User: The target is a nuclear transport factor 2 family protein from Rhodobacterales.

Target sequence: MICATPLSETGPRALSRVLVLSLALIGAGAQAQEASTPVTEPDTVPLIEPSYATALIRDVLAAVNHGNCTGNYTVLRDHAAPDFALANDPTRLAGLFTTLRTERLDLLQAMVVDPVILQGDLSPSGQELRLTGYVPLQPRHVSFDLVFGQEGRRWLLLGISVGAFDPIEPPPAE

Starting minibinder: MESLPEEIREKLEREFEEFLKKGGDMEDLMQFISDFRKRHPEITEEQWLEVRKELIRQYRAYFGPSNGLIR

Folding the sequences together gives this model.
């Protein structure tokens, strides 16, 4: 069950280029978010560096993987925000990932395969961060839609959807 | 979406509207997107990346923050 995909992370500077894109059309949401970067504006992930967003996604997927491998989802529950942990006991969490287990999708690949973050938003209050996208794992891609709530300096899981879908490639010659 | 040929864009918009009316979670959306791309191999990856981002934005706006997520 070891899956290592040779993938290098290129340039963390994606944050600087993504920050200036047309997604700034939501721009009015800036509360007192003094970003450490020198700028600019509300973007898909304005105050979160792409490498940190990647870490949040990988942290969740690793916890899901540990549950899928061991049958124990208590760590995922207790690592999450209190409201999430209260609403979701480990048995319910186990049920959410049945497809991943049945298809034997090895989420360890997410440690080396970069996620594609298709949308990232901060709520107007700055207290919730939503990251939506996928990790191009093999044999199927794994989608994620994650909400994190801020507690102090930490972003803790508040909402989750993880699934599998077929890669975005043309069909093979028939 | 403005990067797509008009005919493909109009087809995508019609099919996406039908998808939204049926509902679904993020996995269903990503599958819809992948299936449409497979039927249109002439679309470049650069065009398609922009389209995917826009469809996800529209999906999230249509259903709001709660749909498709377990909280």

All structures and binding outcomes here are computed, not measured.

The first step is M30N. In helix 2, binder M30 rests against target L118, Y134 and F165. Is the mutation positive, negative or null for affinity?

Advisor: Strongly negative, by prediction. The variant has no reliably modelled pose. Short, polar asparagine probably cannot replace methionine on this hydrophobic patch. The start remains the reference, the best design so far.

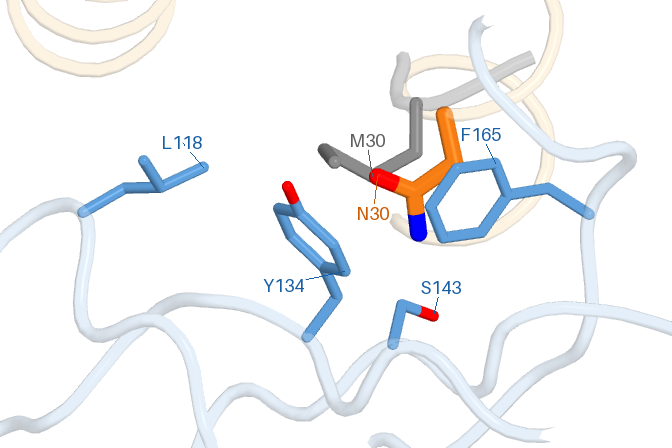
M30N is overlaid on the reference pose near target L118, Y134 and F165, with the old side chain gray, the new orange and target residues blue. Here and below, any dashes link polar atoms that lie close in one sampled model; a bond that most other predictions lack is treated as absent in the text.

User: Binder Q31 touches target F165 and hydrogen-bonds to D166, including its backbone. Is Q31M a downgrade?

Advisor: Yes, a predicted downgrade, so Q31 stays. The new contacts are uncertain, but methionine cannot reproduce glutamine's hydrogen bonds, which may explain the loss.

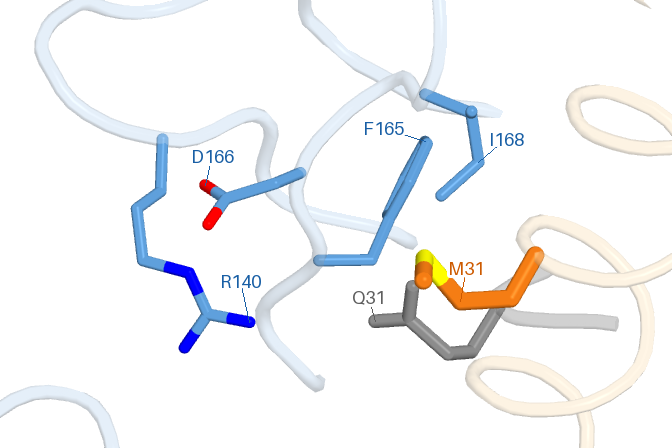
Q31M is shown near target R140, F165 and D166.

User: In helix 3, binder K53 lies against target L118. Does K53M help or hurt?

Advisor: It is predicted to hurt and is dropped. No dependable pose emerges. Methionine is similarly long, so lysine's charged tip may matter.

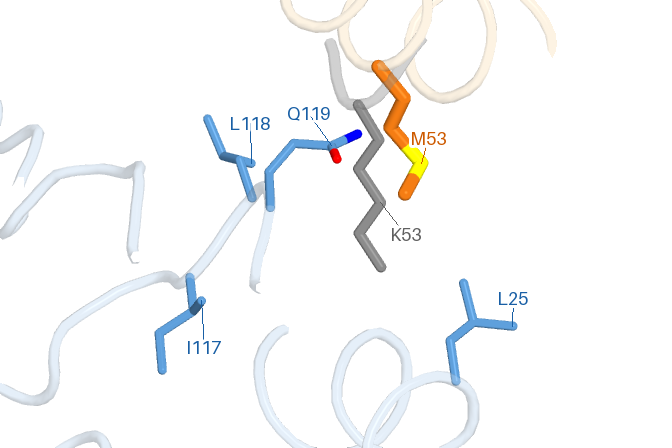
K53M is shown near target I117, L118 and Q119.

User: Binder R37 in helix 2 touches target I168, while binder loop residue P41 has no lasting contact. How does R37D with P41A change binding?

Advisor: It leaves predicted binding about as is, and neither mutation is kept. D37 still meets target I168 and A41 stays unengaged. Gains and losses elsewhere may cancel.

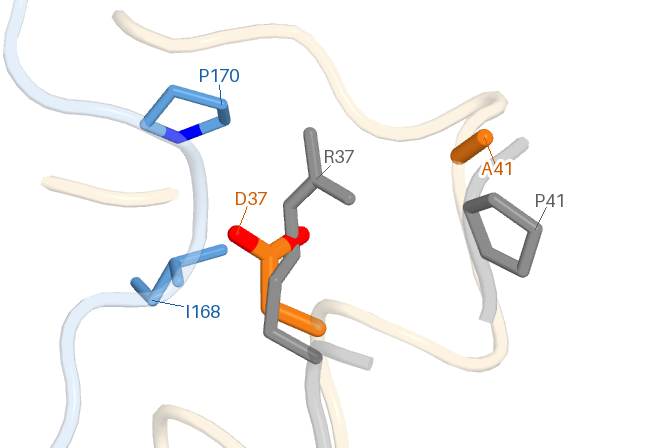
R37D and P41A are shown with target I168 and P170.

User: Binder R52 in helix 3 touches and hydrogen-bonds to target Y134. In the binder's tail, I70 touches target L96 and pairs backbones with I160. Does the R52E, I70A variant bind less or more avidly?

Advisor: Far more avidly, by prediction, and it becomes the reference. E52 now lies against target L118, A70 keeps both tail interactions, and binder K53 and R60 gain hydrogen bonds to target Q119. Helix 3 may sit better, but neither mutation can be credited alone.

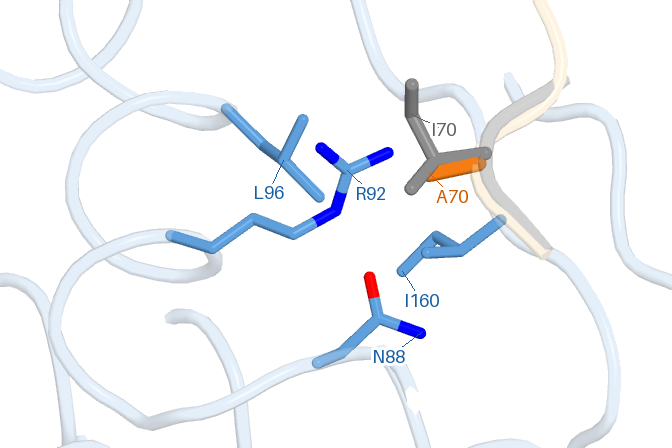
I70A is shown near target R92, L96 and I160.

User: Binder E27 in helix 2 sits against target G163 and A164. How do you rate E27A for affinity?

Advisor: Positive in the prediction, so it joins the reference. A27 keeps the contact with target G163, and binder M26 picks up target D145. A small, uncharged side chain probably fits more easily against this strand.

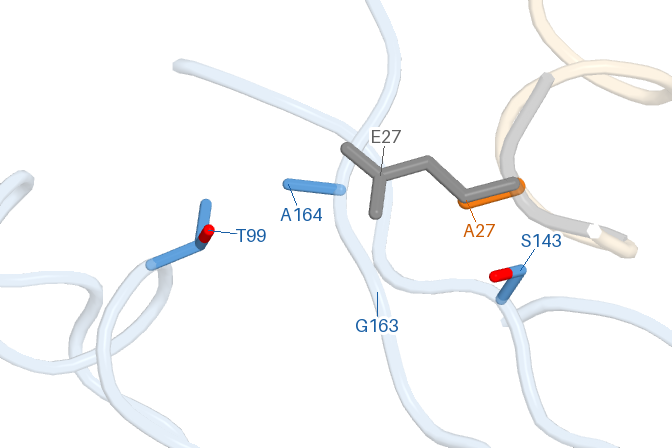
E27A is shown near target S143, G163 and A164.

User: Binder A27 touches target G163, M30 covers the hydrophobic patch, Q31 hydrogen-bonds to target R140 and D166, and the tail's G68 backbone bonds to target S161. Is combining A27Y, M30I, Q31H and G68Y a downgrade?

Advisor: Yes, a large predicted downgrade, and all four are discarded. With no trustworthy pose, the cause is unclear. Crowding at 27 or disruption at the sensitive positions 30 and 31 is plausible.

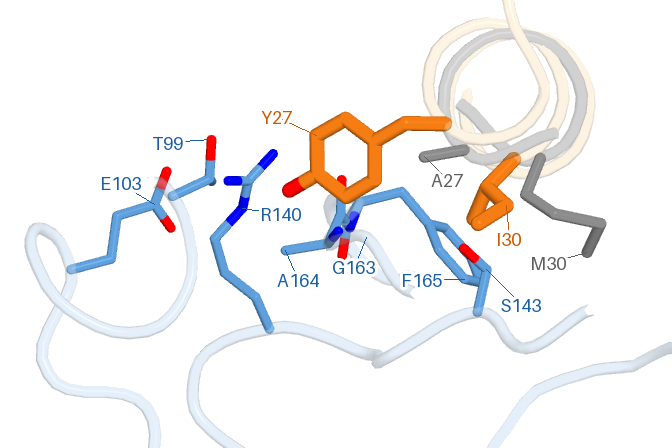
A27Y and M30I are overlaid on the reference pose near target S143, G163 and F165.

User: Binder R57 in helix 3 only grazes target Q119. Does R57Y help or hurt?

Advisor: Neither, by prediction, so the reference stands. Tyrosine also just brushes Q119, suggesting a peripheral position.

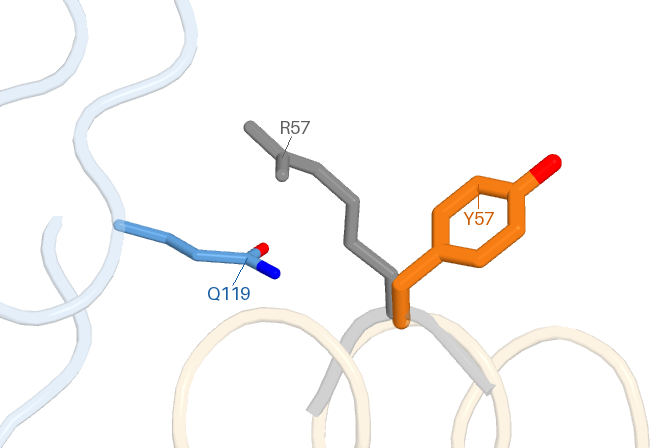
R57Y is shown beside target Q119.

User: Binder K53 touches target L118, and its backbone hydrogen-bonds to target Q119. How does K53R change binding?

Advisor: Expected binding is essentially unchanged, so K53 stays. Arginine keeps both contacts and adds a hydrogen bond to target L118's backbone. Since methionine fares worse, this position seems to prefer a long, positive side chain.

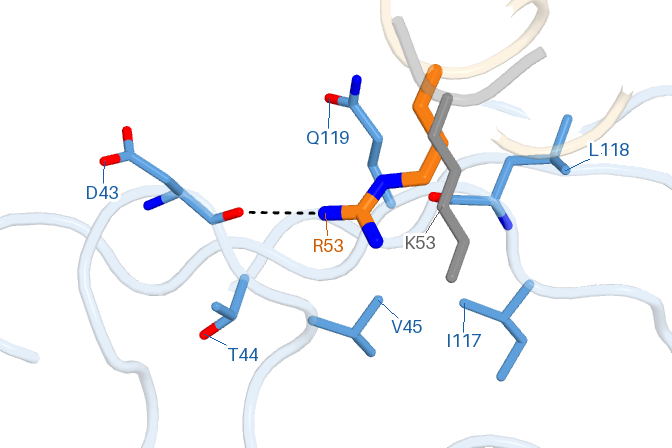
K53R is shown near target I117, L118 and Q119.

User: Binder I56 in helix 3 meets target L118, Q119 and T132. Does the I56V variant bind less or more avidly?

Advisor: More avidly, as modelled, making it the reference. V56 retains target L118 and T132, while binder A27 and G64 gain backbone hydrogen bonds to target S143 and R130, respectively. Some other contacts go, but the smaller hydrophobic residue may let the binder settle closer.

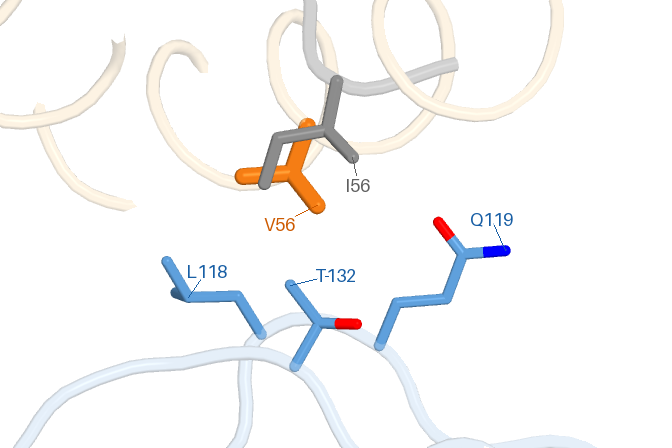
I56V is shown near target L118, Q119 and T132.

User: Binder N67 in the tail has no persistent target contact. How do you rate N67I?

Advisor: Null for predicted affinity, and it is not kept. Isoleucine finds no stable partner either, which probably explains the tie.

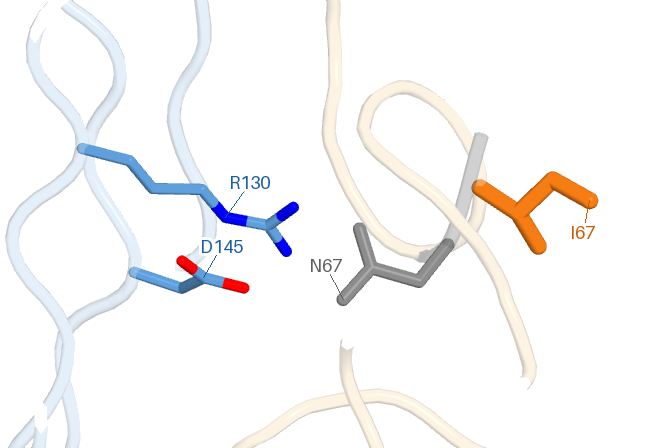
N67I is shown with target R130 and D145.

User: This step combines S34E, K38I, L69S and R71H. In helix 2, binder S34 hydrogen-bonds to target D166's backbone and K38 touches target I168. In the tail, L69 meets target D145, I160 and S161, and R71 forms a salt bridge with target E128. Is it a downgrade?

Advisor: Yes, a steep one by prediction, so the reference holds. E34 and I38 both contact target I168, but S69 and H71 only skim the surface. Losing the tail's packing and salt bridge is a likely cause, though no mutation is isolated.

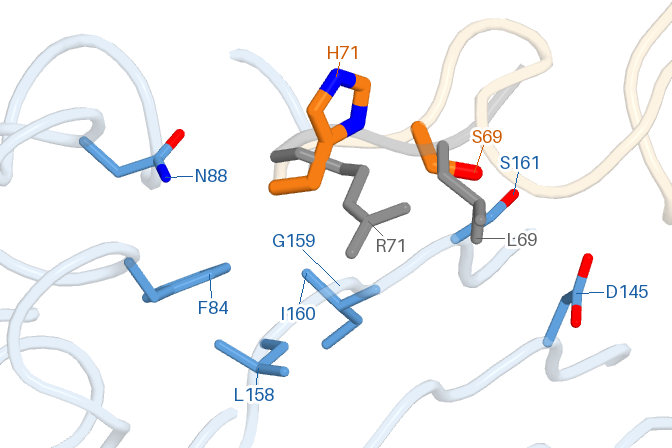
R71H and L69S are shown near target F84, N88, I160 and S161.

User: Binder R37 touches target I168, R57 grazes target Q119, N67 has no steady partner, and G68 brushes target S161. Do R37A, R57S, N67G and G68Q together help or hurt?

Advisor: They are predicted to help, and all enter the reference. Their own contacts hardly change and do not explain the gain. Binder M26 now reaches target G133 and binder W48 reaches target I168, so the combined effect may be indirect.

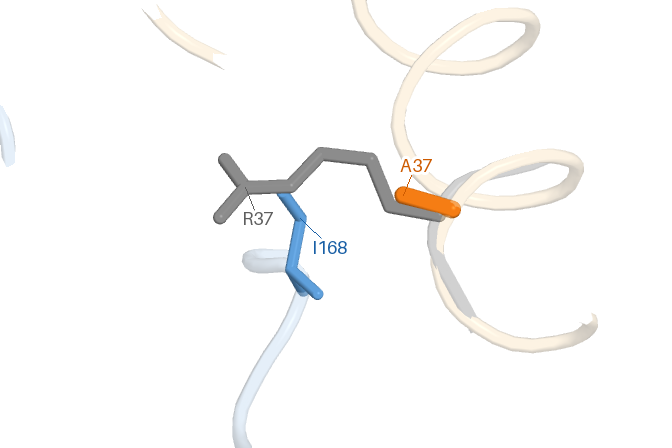
R37A is shown beside target I168.

User: Binder M26 in helix 2 covers target T132, G133, S143 and D145, while the tail's P65 skims target R130 and V147. How does M26I with P65D change binding?

Advisor: Computed binding stays about level, and neither is kept. I26 loses only target G133, and D65 remains marginal. Position 26 apparently tolerates another hydrophobic residue.

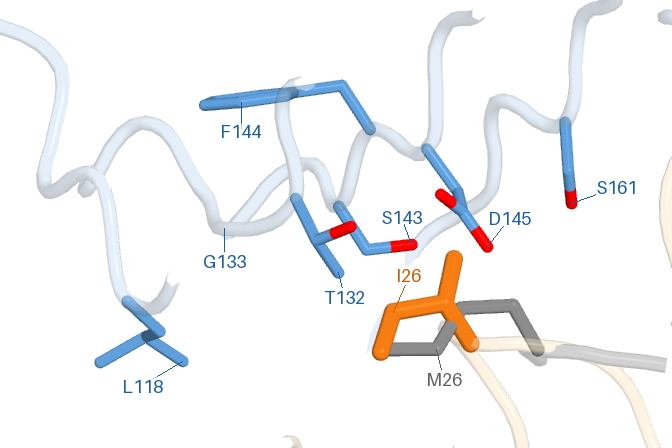
M26I is shown near target T132, S143 and D145.

User: In helix 3, binder E45 sits near the like-charged target E169, Y59 grazes target D145, and R60 contacts target Q119, R130 and T132 and forms a salt bridge with D121. Binder A70 holds target L96 and I160. With E45R, Y59N, R60W and A70Y, is binding less or more avid?

Advisor: Far less avid, by prediction, so none is kept. The pose shifts, R45 just reaches target I168, and N59 has no lasting contact. W60 packs broadly but lacks the salt bridge, while Y70 loses both tail interactions. Bulk at 70 or lost charge at 60 could be responsible, but their effects cannot be separated.

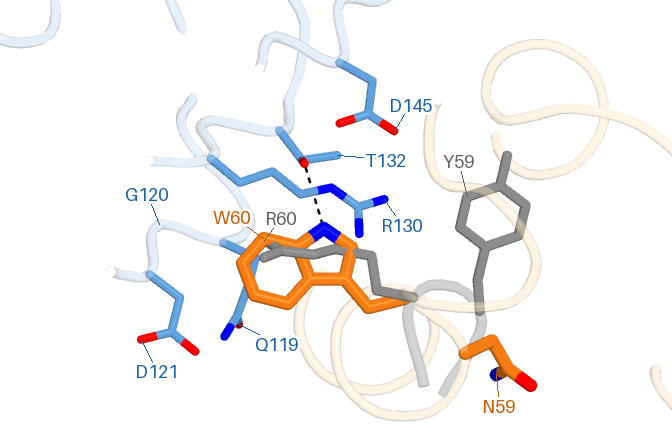
R60W and Y59N are shown near target Q119, D121, R130 and D145.

User: Which design ranks highest overall, and what does this target want?

Advisor: The current reference ranks highest: MESLPEEIREKLEREFEEFLKKGGDMADLMQFISDFAKRHPEITEEQWLEVEKELVSQYRAYFGPSGQLAR

It carries E27A, R37A, R52E, I56V, R57S, N67G, G68Q and I70A, and is predicted to bind far better than the start.

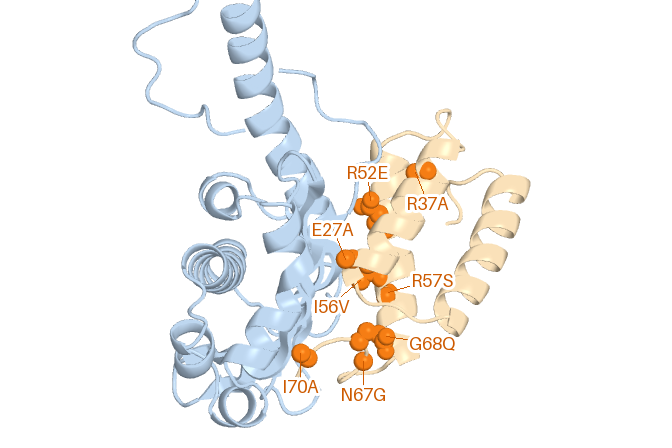
The whole complex shows the target in pale blue and the binder in pale orange, with side chains changed from the start as orange spheres.

The predictions favor hydrophobic binder residues against the target's strands: M30 on target L118, Y134 and F165, flanked by M26 and a compact V56, with a small alanine at 27.

Around that core, they favor polar binder residues: Q31 and S34 hydrogen-bonding to the target loop around D166, a long positive side chain at 53, and R60 paired with target D121. In the tail, L69 supplies packing, A70 pairs backbones with target I160, and R71 meets target E128. Evidence for S34, E52, R60 and these tail residues comes only from combined mutations. Binder positions 37, 57 and 67 appear permissive.

The predictions argue against a short polar residue at 30 and methionine at 31 or 53. More tentatively, they discourage bulky aromatics at 27 or 70, a small polar residue at 69, and giving up either salt bridge.